# Side chain by side chain: a minibinder for a Panacea domain protein

The target is the antitoxin SocA-like Panacea domain-containing protein from Fusobacterium necrophorum.

Target sequence: MNKHKKLFKICSMIQTLMPDTENIVKSKSLYIIQAYHLLLYDIPAFEETIEAWMYGPSVEKAVLFFKFPEMYDYSDLSEELKNIITNVCDSLKNIPPHVLVWYMMNLETYKKHWISNKKYKYDAVNYVIPIEEIKKYHKKIYEETGSYFPPLKRMKGD

Starting binder: MRYTYEELVRIGKRYGKYDPEFKKRVDIIVEIYEDVDPDDEEMKAILERILERLIEMFRKEMRRR

The two are predicted to dock like this:
């Protein structure tokens, strides 16, 4: 299967589950889906890279897909992946976009790979966030807190 | 759809000569399209529609300038 086809199926399912949600929330859900899938199943949900962009971790091809939305049949995605997507979308669909963006920009994986972003205007460099670093970071969070993602209190410097 | 894929790519490349961000988006669609199974008509149609809408959005932005 074409690797981009799987990503488009995931994006199509996100659109179905969050039809009235802003695109930036849909885009940020991909980092969260990937992190859960890596931690639960030790393989990535999608092969496309996640990059540290100005407003948080992003998958370039998905940003384009959400900008010009289409619908790909996602019925053949695994039940495990569908369950992750469903749970993530249920958690995110009502979060204010600015809160989610702030949260995502404070993840250590994002901060480590972010530099001043000039890509859209001044030739900035975007950094790839390796899946091994995503897995390591969220595993550490789980060992320390019992949750795969850091609590809001911890990120404010508590 | 009014244009073939080849015509859309030609139009996209012409506009892309003068707008690097637009060129990048066209190149992304072309990269994906070239990797699609020749028999996957659904994926090809989806990518063609995306490319057409990208070109239409660019044309509207150029008229406003």
């Amino acid at each position: 299967m074409n690797k981009h086809k799987k990503l488009f199926k995931i994006c199509s399912m996100i659109q179905t589950l969050m039809p009235d949600t802003e695109n930036i929330v849909k885009s940020k859900s991909l980092y969260i889906i990937q992190a859960y899938h890596l931690l639960l199943y030790d393989i990535p949900a999608f092969e496309e890279t996640i990059e540290a962009w100005m407003y948080g971790p992003s998958v370039e091809k998905a940003v384009l897909f959400f900008k010009f939305p289409e619908m790909y049949d996602y019925s053949d995605l695994s039940e495990e992946l569908k369950n992750i997507i469903t749970n993530v979308c249920d958690s995110l669909k009502n979060i204010p976009p600015h809160v989610l963006v702030w949260y995502m920009m404070n993840l250590e994986t994002y901060k480590k790979h972010w530099i001043s972003n000039k890509k859209y205007k001044y030739d900035a460099v975007n950094y790839v966030i390796p899946i091994e670093e995503i897995k390591k970071y969220h595993k550490k969070i789980y060992e320390e807190t019992g949750s795969y993602f850091p609590p809001l209190k911890r990120m404010k410097g508590d | 759809m009014r244009y073939t894929y080849e015509e859309l790519v030609r139009i996209g490349k012409r506009y892309g000569k003068y707008d690097p961000e637009f060129k990048k988006r066209v190149d992304i669609i072309v990269e994906i399209y070239e990797d699609v199974d020749p028999d996957d008509e659904e994926m090809k149609a989806i990518l063609e529609r995306i490319l057409e809408r990208l070109i239409e959005m660019f044309r509207k932005e150029m008229r406003r300038r």

All structures and shifts in binding here are predictions, not measurements.

## Round 1

Q: What do the binder changes K24→M, E42→A and L47→F do to affinity?

A: They lower predicted affinity. In the starting binder, K24 on helix 2 forms a salt bridge with target E60, while E42 and L47 on helix 3 touch target Y72 and F8, respectively. Methionine cannot keep that bridge, but the variant has no reliable placement on the target, and any of the three could be responsible.

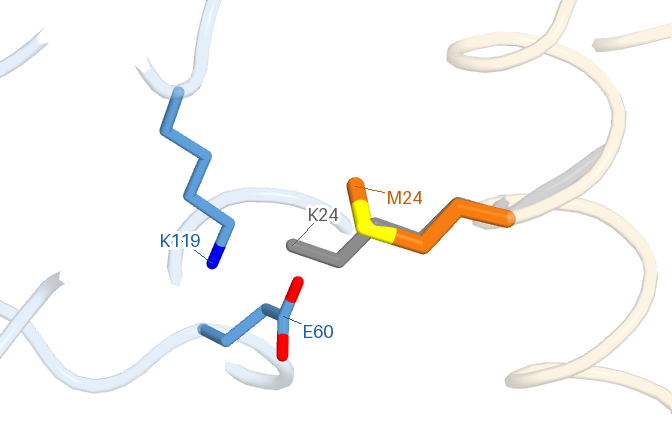
K24→M overlaid on the parent pose near target E60 and K119, with the old side chain gray, the new one orange and target residues blue. Each close-up shows one of several predicted models, with close polar atoms joined by dashes; the text goes by what most predictions agree on, which may be fewer bonds.

## Round 2

Q: Does the D40→W variant bind more or less tightly than the parent sequence, the best design so far?

A: Less tightly, by prediction. The binder's loop residue D40 makes a salt bridge with target K5 and a hydrogen bond with target Y72. Tryptophan trades that charge for bulk, and its contacts are uncertain.

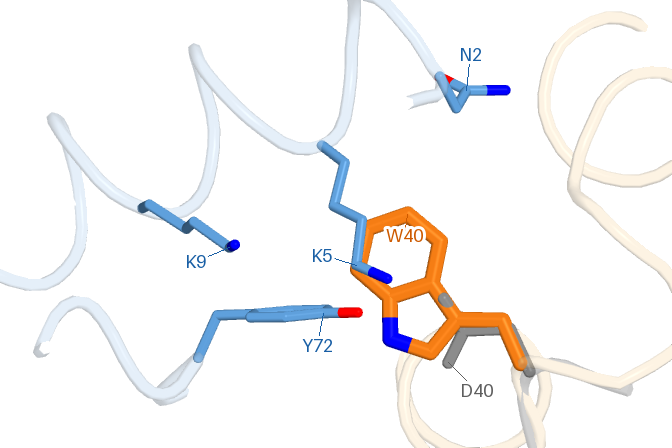
D40→W overlaid on the parent pose, near target N2, K5, K9 and Y72.

## Round 3

Q: Does D40→V make the binder less effective?

A: Yes, modelled binding weakens, with no clear docking position. Valine is much smaller than tryptophan, which suggests that the shared problem is losing aspartate's interactions with target K5 and Y72.

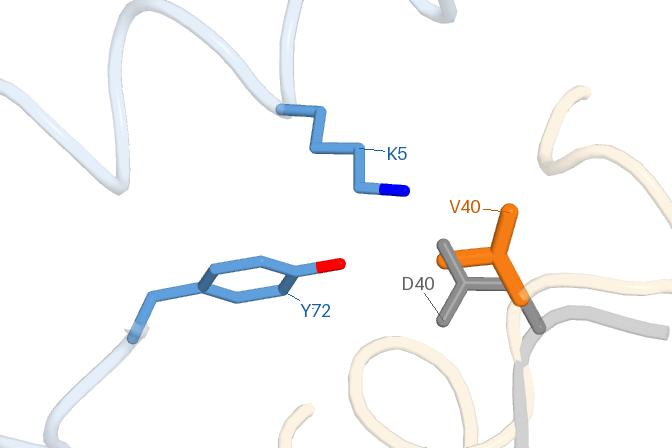
D40→V overlaid on the parent pose, near target K5 and Y72.

## Round 4

Q: How do I32→L, D40→F and R49→N affect affinity?

A: Computed affinity falls. Binder I32 normally nestles against target H4, F8 and K61, and binder R49 pairs with target E70. Replacing both D40 and R49 removes the charges behind two salt bridges, a plausible cost, although the new arrangement is unresolved.

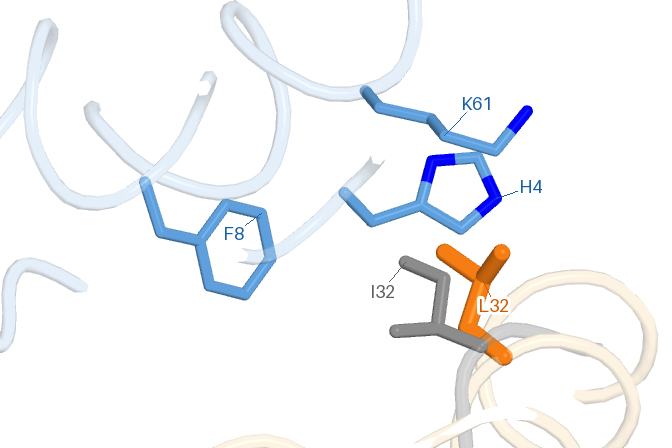
I32→L overlaid on the parent pose, near target H4, F8 and K61.

## Round 5

Q: Is binding tighter or looser with E42→S?

A: Looser, in the prediction. Binder E42 rests against target Y72, and serine may be too short to do the same, or may support helix 3 less well. No trustworthy pose emerges to settle it.

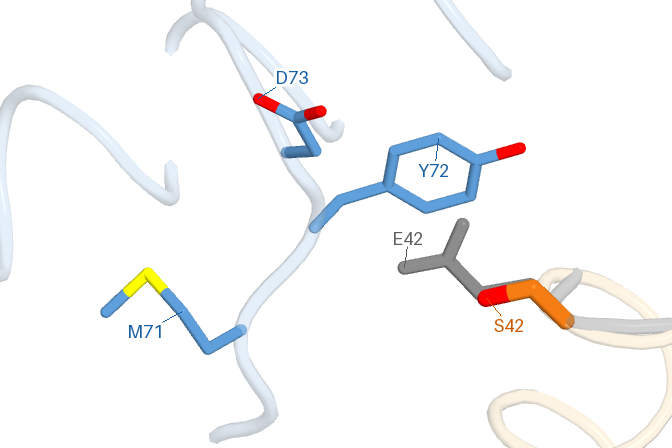
E42→S overlaid on the parent pose, near target M71, Y72 and D73.

## Round 6

Q: Do D40→W, E42→W and I50→L impair binding?

A: Yes, predicted binding declines. Two bulky rings replace the acidic side chains beside target Y72, while leucine reshapes a side chain that meets target F68 and E70. The variant cannot be placed reliably, and the effects cannot be separated.

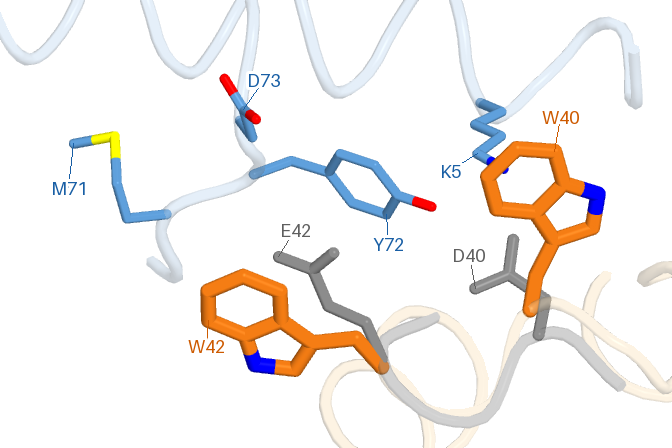
E42→W and D40→W overlaid on the parent pose, near target K5, M71, Y72 and D73.

## Round 7

Q: What does R53→H do to affinity?

A: It lowers expected affinity. From helix 3, binder R53 lies against target F68, hydrogen-bonds to the backbone of F68 and P69, and forms a salt bridge with E70. Histidine is shorter and mostly neutral, so it probably cannot do all this, though its contacts remain unknown.

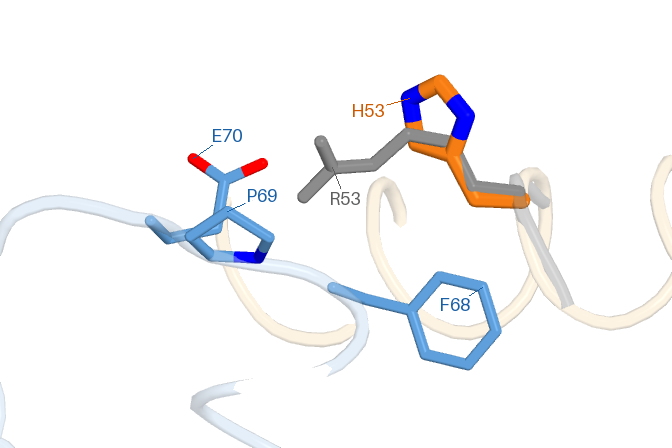
R53→H overlaid on the parent pose, near target F68, P69 and E70.

## Round 8

Q: Does the R53→K variant bind more or less tightly?

A: Far more tightly, by prediction, and it becomes the parent sequence. Lysine keeps the contact with target F68, the backbone bond to P69 and the bridge to E70, giving up the bond to F68's backbone. Binder I50 also gains contact with target F65. A slimmer, still positive side chain may let the helix settle better.

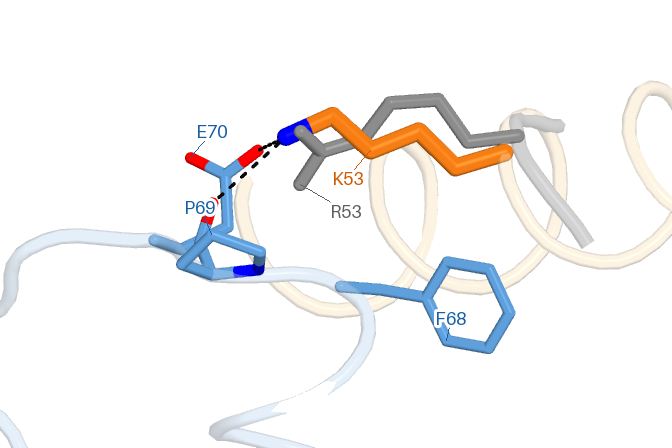
R53→K beside target F68, P69 and E70.

## Round 9

Q: Do R25→E, D35→S and E42→R make the binder less effective?

A: Yes, modelled binding is far weaker, with no dependable pose. Binder R25 touches target L64 and K67, binder D35 grazes target N2, and binder E42 meets target Y72. Glutamate at 25 should relieve the repulsion with K67, but any such benefit does not rescue this combination.

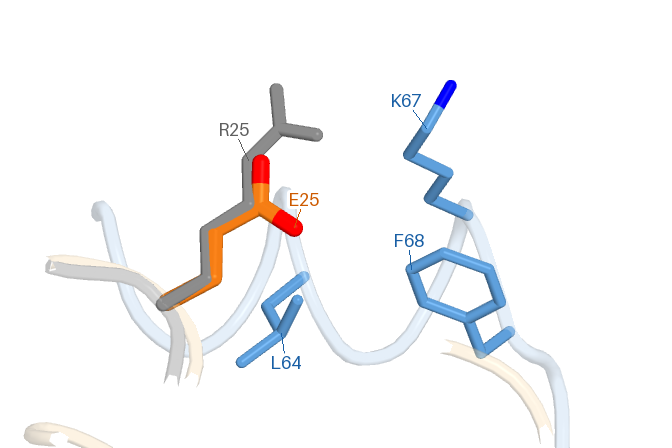
R25→E overlaid on the parent pose, near target L64, K67 and F68.

## Round 10

Q: What happens to affinity with D35→Q, E42→G and M57→Y?

A: Predicted affinity drops sharply. Binder M57 lies against target K67 and F68, where a rigid ring might fit poorly, and glycine could loosen helix 3. With the binding geometry uncertain, both are conjectures.

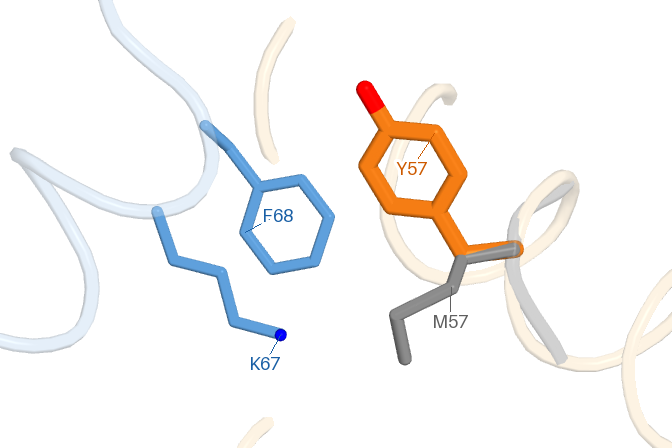
M57→Y overlaid on the parent pose, near target K67 and F68.

## Round 11

Q: Is binding tighter or looser with M43→H?

A: Much looser, as computed. Binder M43, on helix 3, sits against target K5, F8 and Y72. Histidine keeps K5 and Y72, reaches N2 and adds a hydrogen bond to Y72, but leaves F8. Binder I32 picks up F8 while losing its backbone bond to N2, and binder D40 and E42 lose their interactions with Y72. The new hydrogen bond apparently cannot pay for disturbing its neighbors.

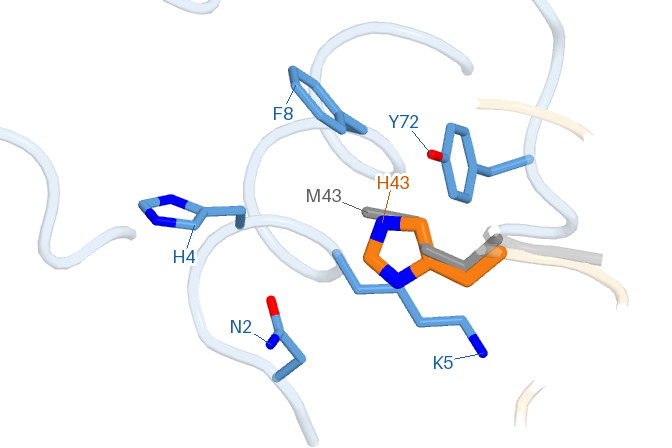
M43→H beside target N2, H4, K5, F8 and Y72.

## Round 12

Q: Does pairing M43→H with L54→V impair binding?

A: Yes, predicted binding is far weaker, and the placement is unclear. Valine shortens binder L54, which touches target F68. Since M43→H alone is already costly, this says little about the valine.

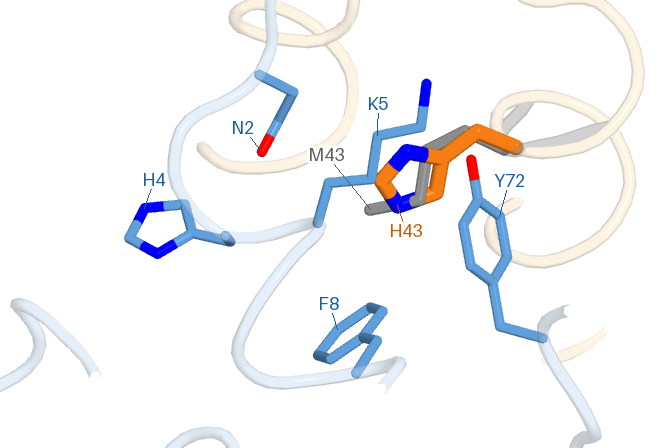
M43→H overlaid on the parent pose, near target N2, H4, K5, F8 and Y72.

## Round 13

Q: How do I28→V, D40→N and K53→S affect affinity?

A: They greatly reduce computed affinity. Valine trims binder I28, which meets target E60, K61 and L64, and the other changes remove the charges paired with target K5 and E70. Lost salt bridges are a likely factor, but there is no firm pose to check.

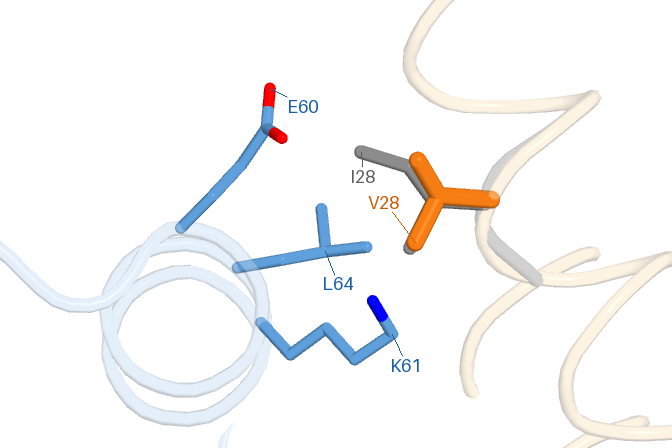
I28→V overlaid on the parent pose, near target E60, K61 and L64.

## Round 14

Q: Does a variant with K24→R, I46→S and L54→V bind more or less tightly?

A: More tightly, by prediction, so all three enter the parent sequence. Binder R24 preserves the bridge to target E60, and binder V54 still touches target F68. Where binder I46 leans on target E70 and Y72, serine instead hydrogen-bonds to Y72.

Elsewhere, binder I32 gains target F8 but loses its backbone bond to N2, and binder R25 and I29 lose contact with target L64. The new hydrogen bond may help, but no single change can claim the gain.

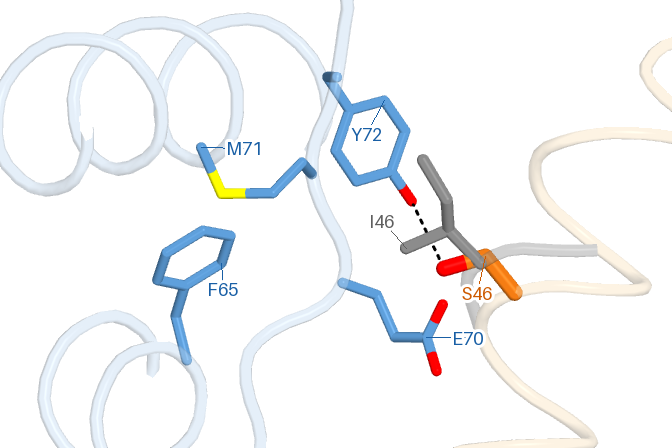
I46→S beside target F65, E70, M71 and Y72.

## Round 15

Q: Do D35→Y and I50→H make the binder less effective?

A: Yes, expected binding falls steeply, without a well-defined complex. In the parent sequence, D35 has a backbone hydrogen bond with target N2, and I50 touches target E70. Extra bulk at 35 or a polar ring at 50 could be to blame.

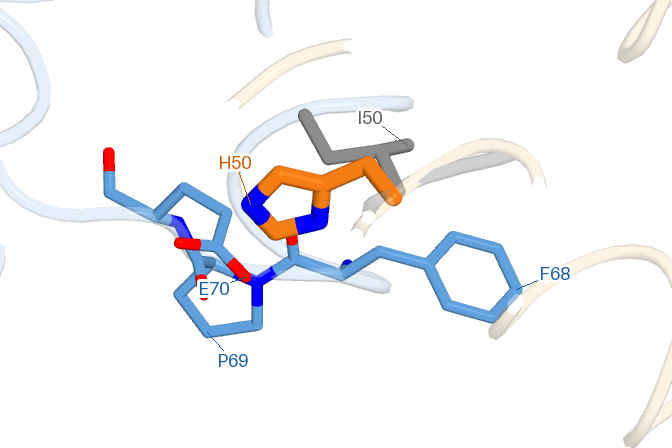
I50→H overlaid on the parent pose, near target F68, P69 and E70.

## Round 16

Q: What does D40→E do to affinity?

A: It sharply lowers predicted affinity. Glutamate keeps the charge that pairs binder D40 with target K5 and adds just one methylene, yet the docking becomes uncertain. Aspartate's exact reach, or its effect on loop shape, seems to matter beyond its charge.

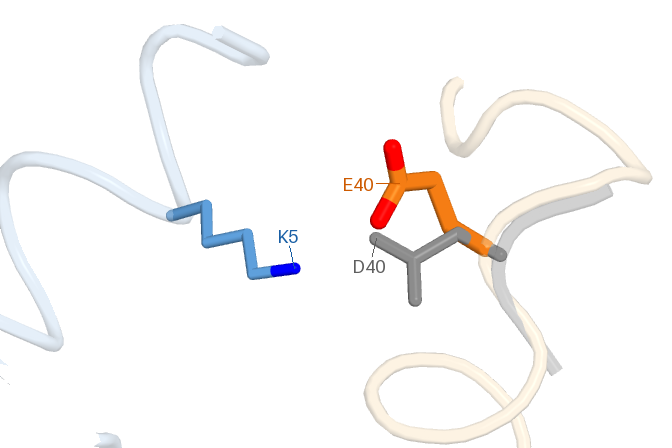
D40→E overlaid on the parent pose, near target K5.

## Round 17

Q: Is binding tighter or looser with E21→L and I50→M?

A: Tighter, as modelled, and both changes are kept. Binder position 21, on helix 2, has no consistent target contact before or after. Position 50 shifts from target E70 to L64, a natural partner for flexible, nonpolar methionine.

Binder R25 and I29 regain target L64 and binder K53 regains its bond to the target's P69 backbone, while binder M43 loses target F8. Better packing around L64 is a reasonable explanation, though L21 could contribute indirectly.

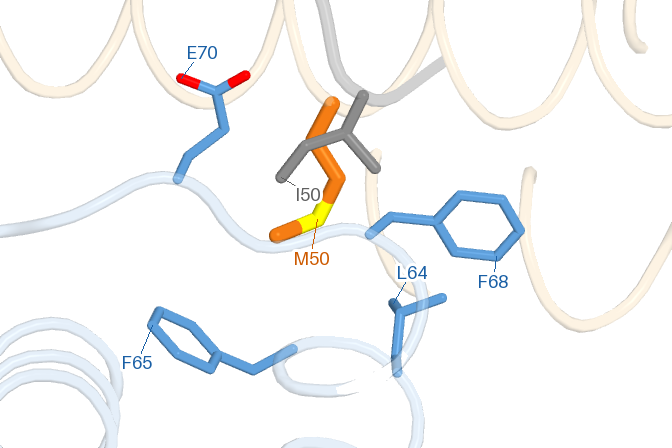
I50→M beside target L64, F65, F68 and E70.

## What this target wants

The best design carries E21→L, K24→R, I46→S, I50→M, R53→K and L54→V. It is predicted to bind far better than the start, with a confidently modelled interface.

Final binder: MRYTYEELVRIGKRYGKYDPLFKRRVDIIVEIYEDVDPDDEEMKASLERMLEKVIEMFRKEMRRR

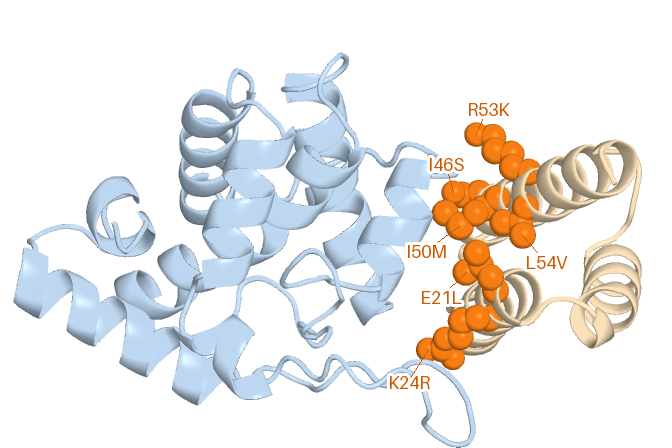
The final complex, with the target pale blue, the binder pale orange and side chains that differ from the start as orange spheres.

The predictions favor a nonpolar face spread over two helices. Binder I28, I29 and M50 gather around target L64, binder I32 covers target H4, F8 and K61, and binder V54 and M57 meet target F68. Beside target Y72, they favor methionine over histidine at binder position 43 and accept a small hydrogen-bonding serine at 46.

Around that face, they favor complementary charges: binder R24 with target E60, binder E31 with target K61, binder D40 with target K5, and binder R49 and K53 with target E70. Shape counts too, since lysine far outperforms arginine at 53, and aspartate far outperforms glutamate at 40.

The predictions argue against replacing D40 or putting histidine at 43 or 53. Every variant that replaces binder E42 also fares worse, though only serine is tried alone.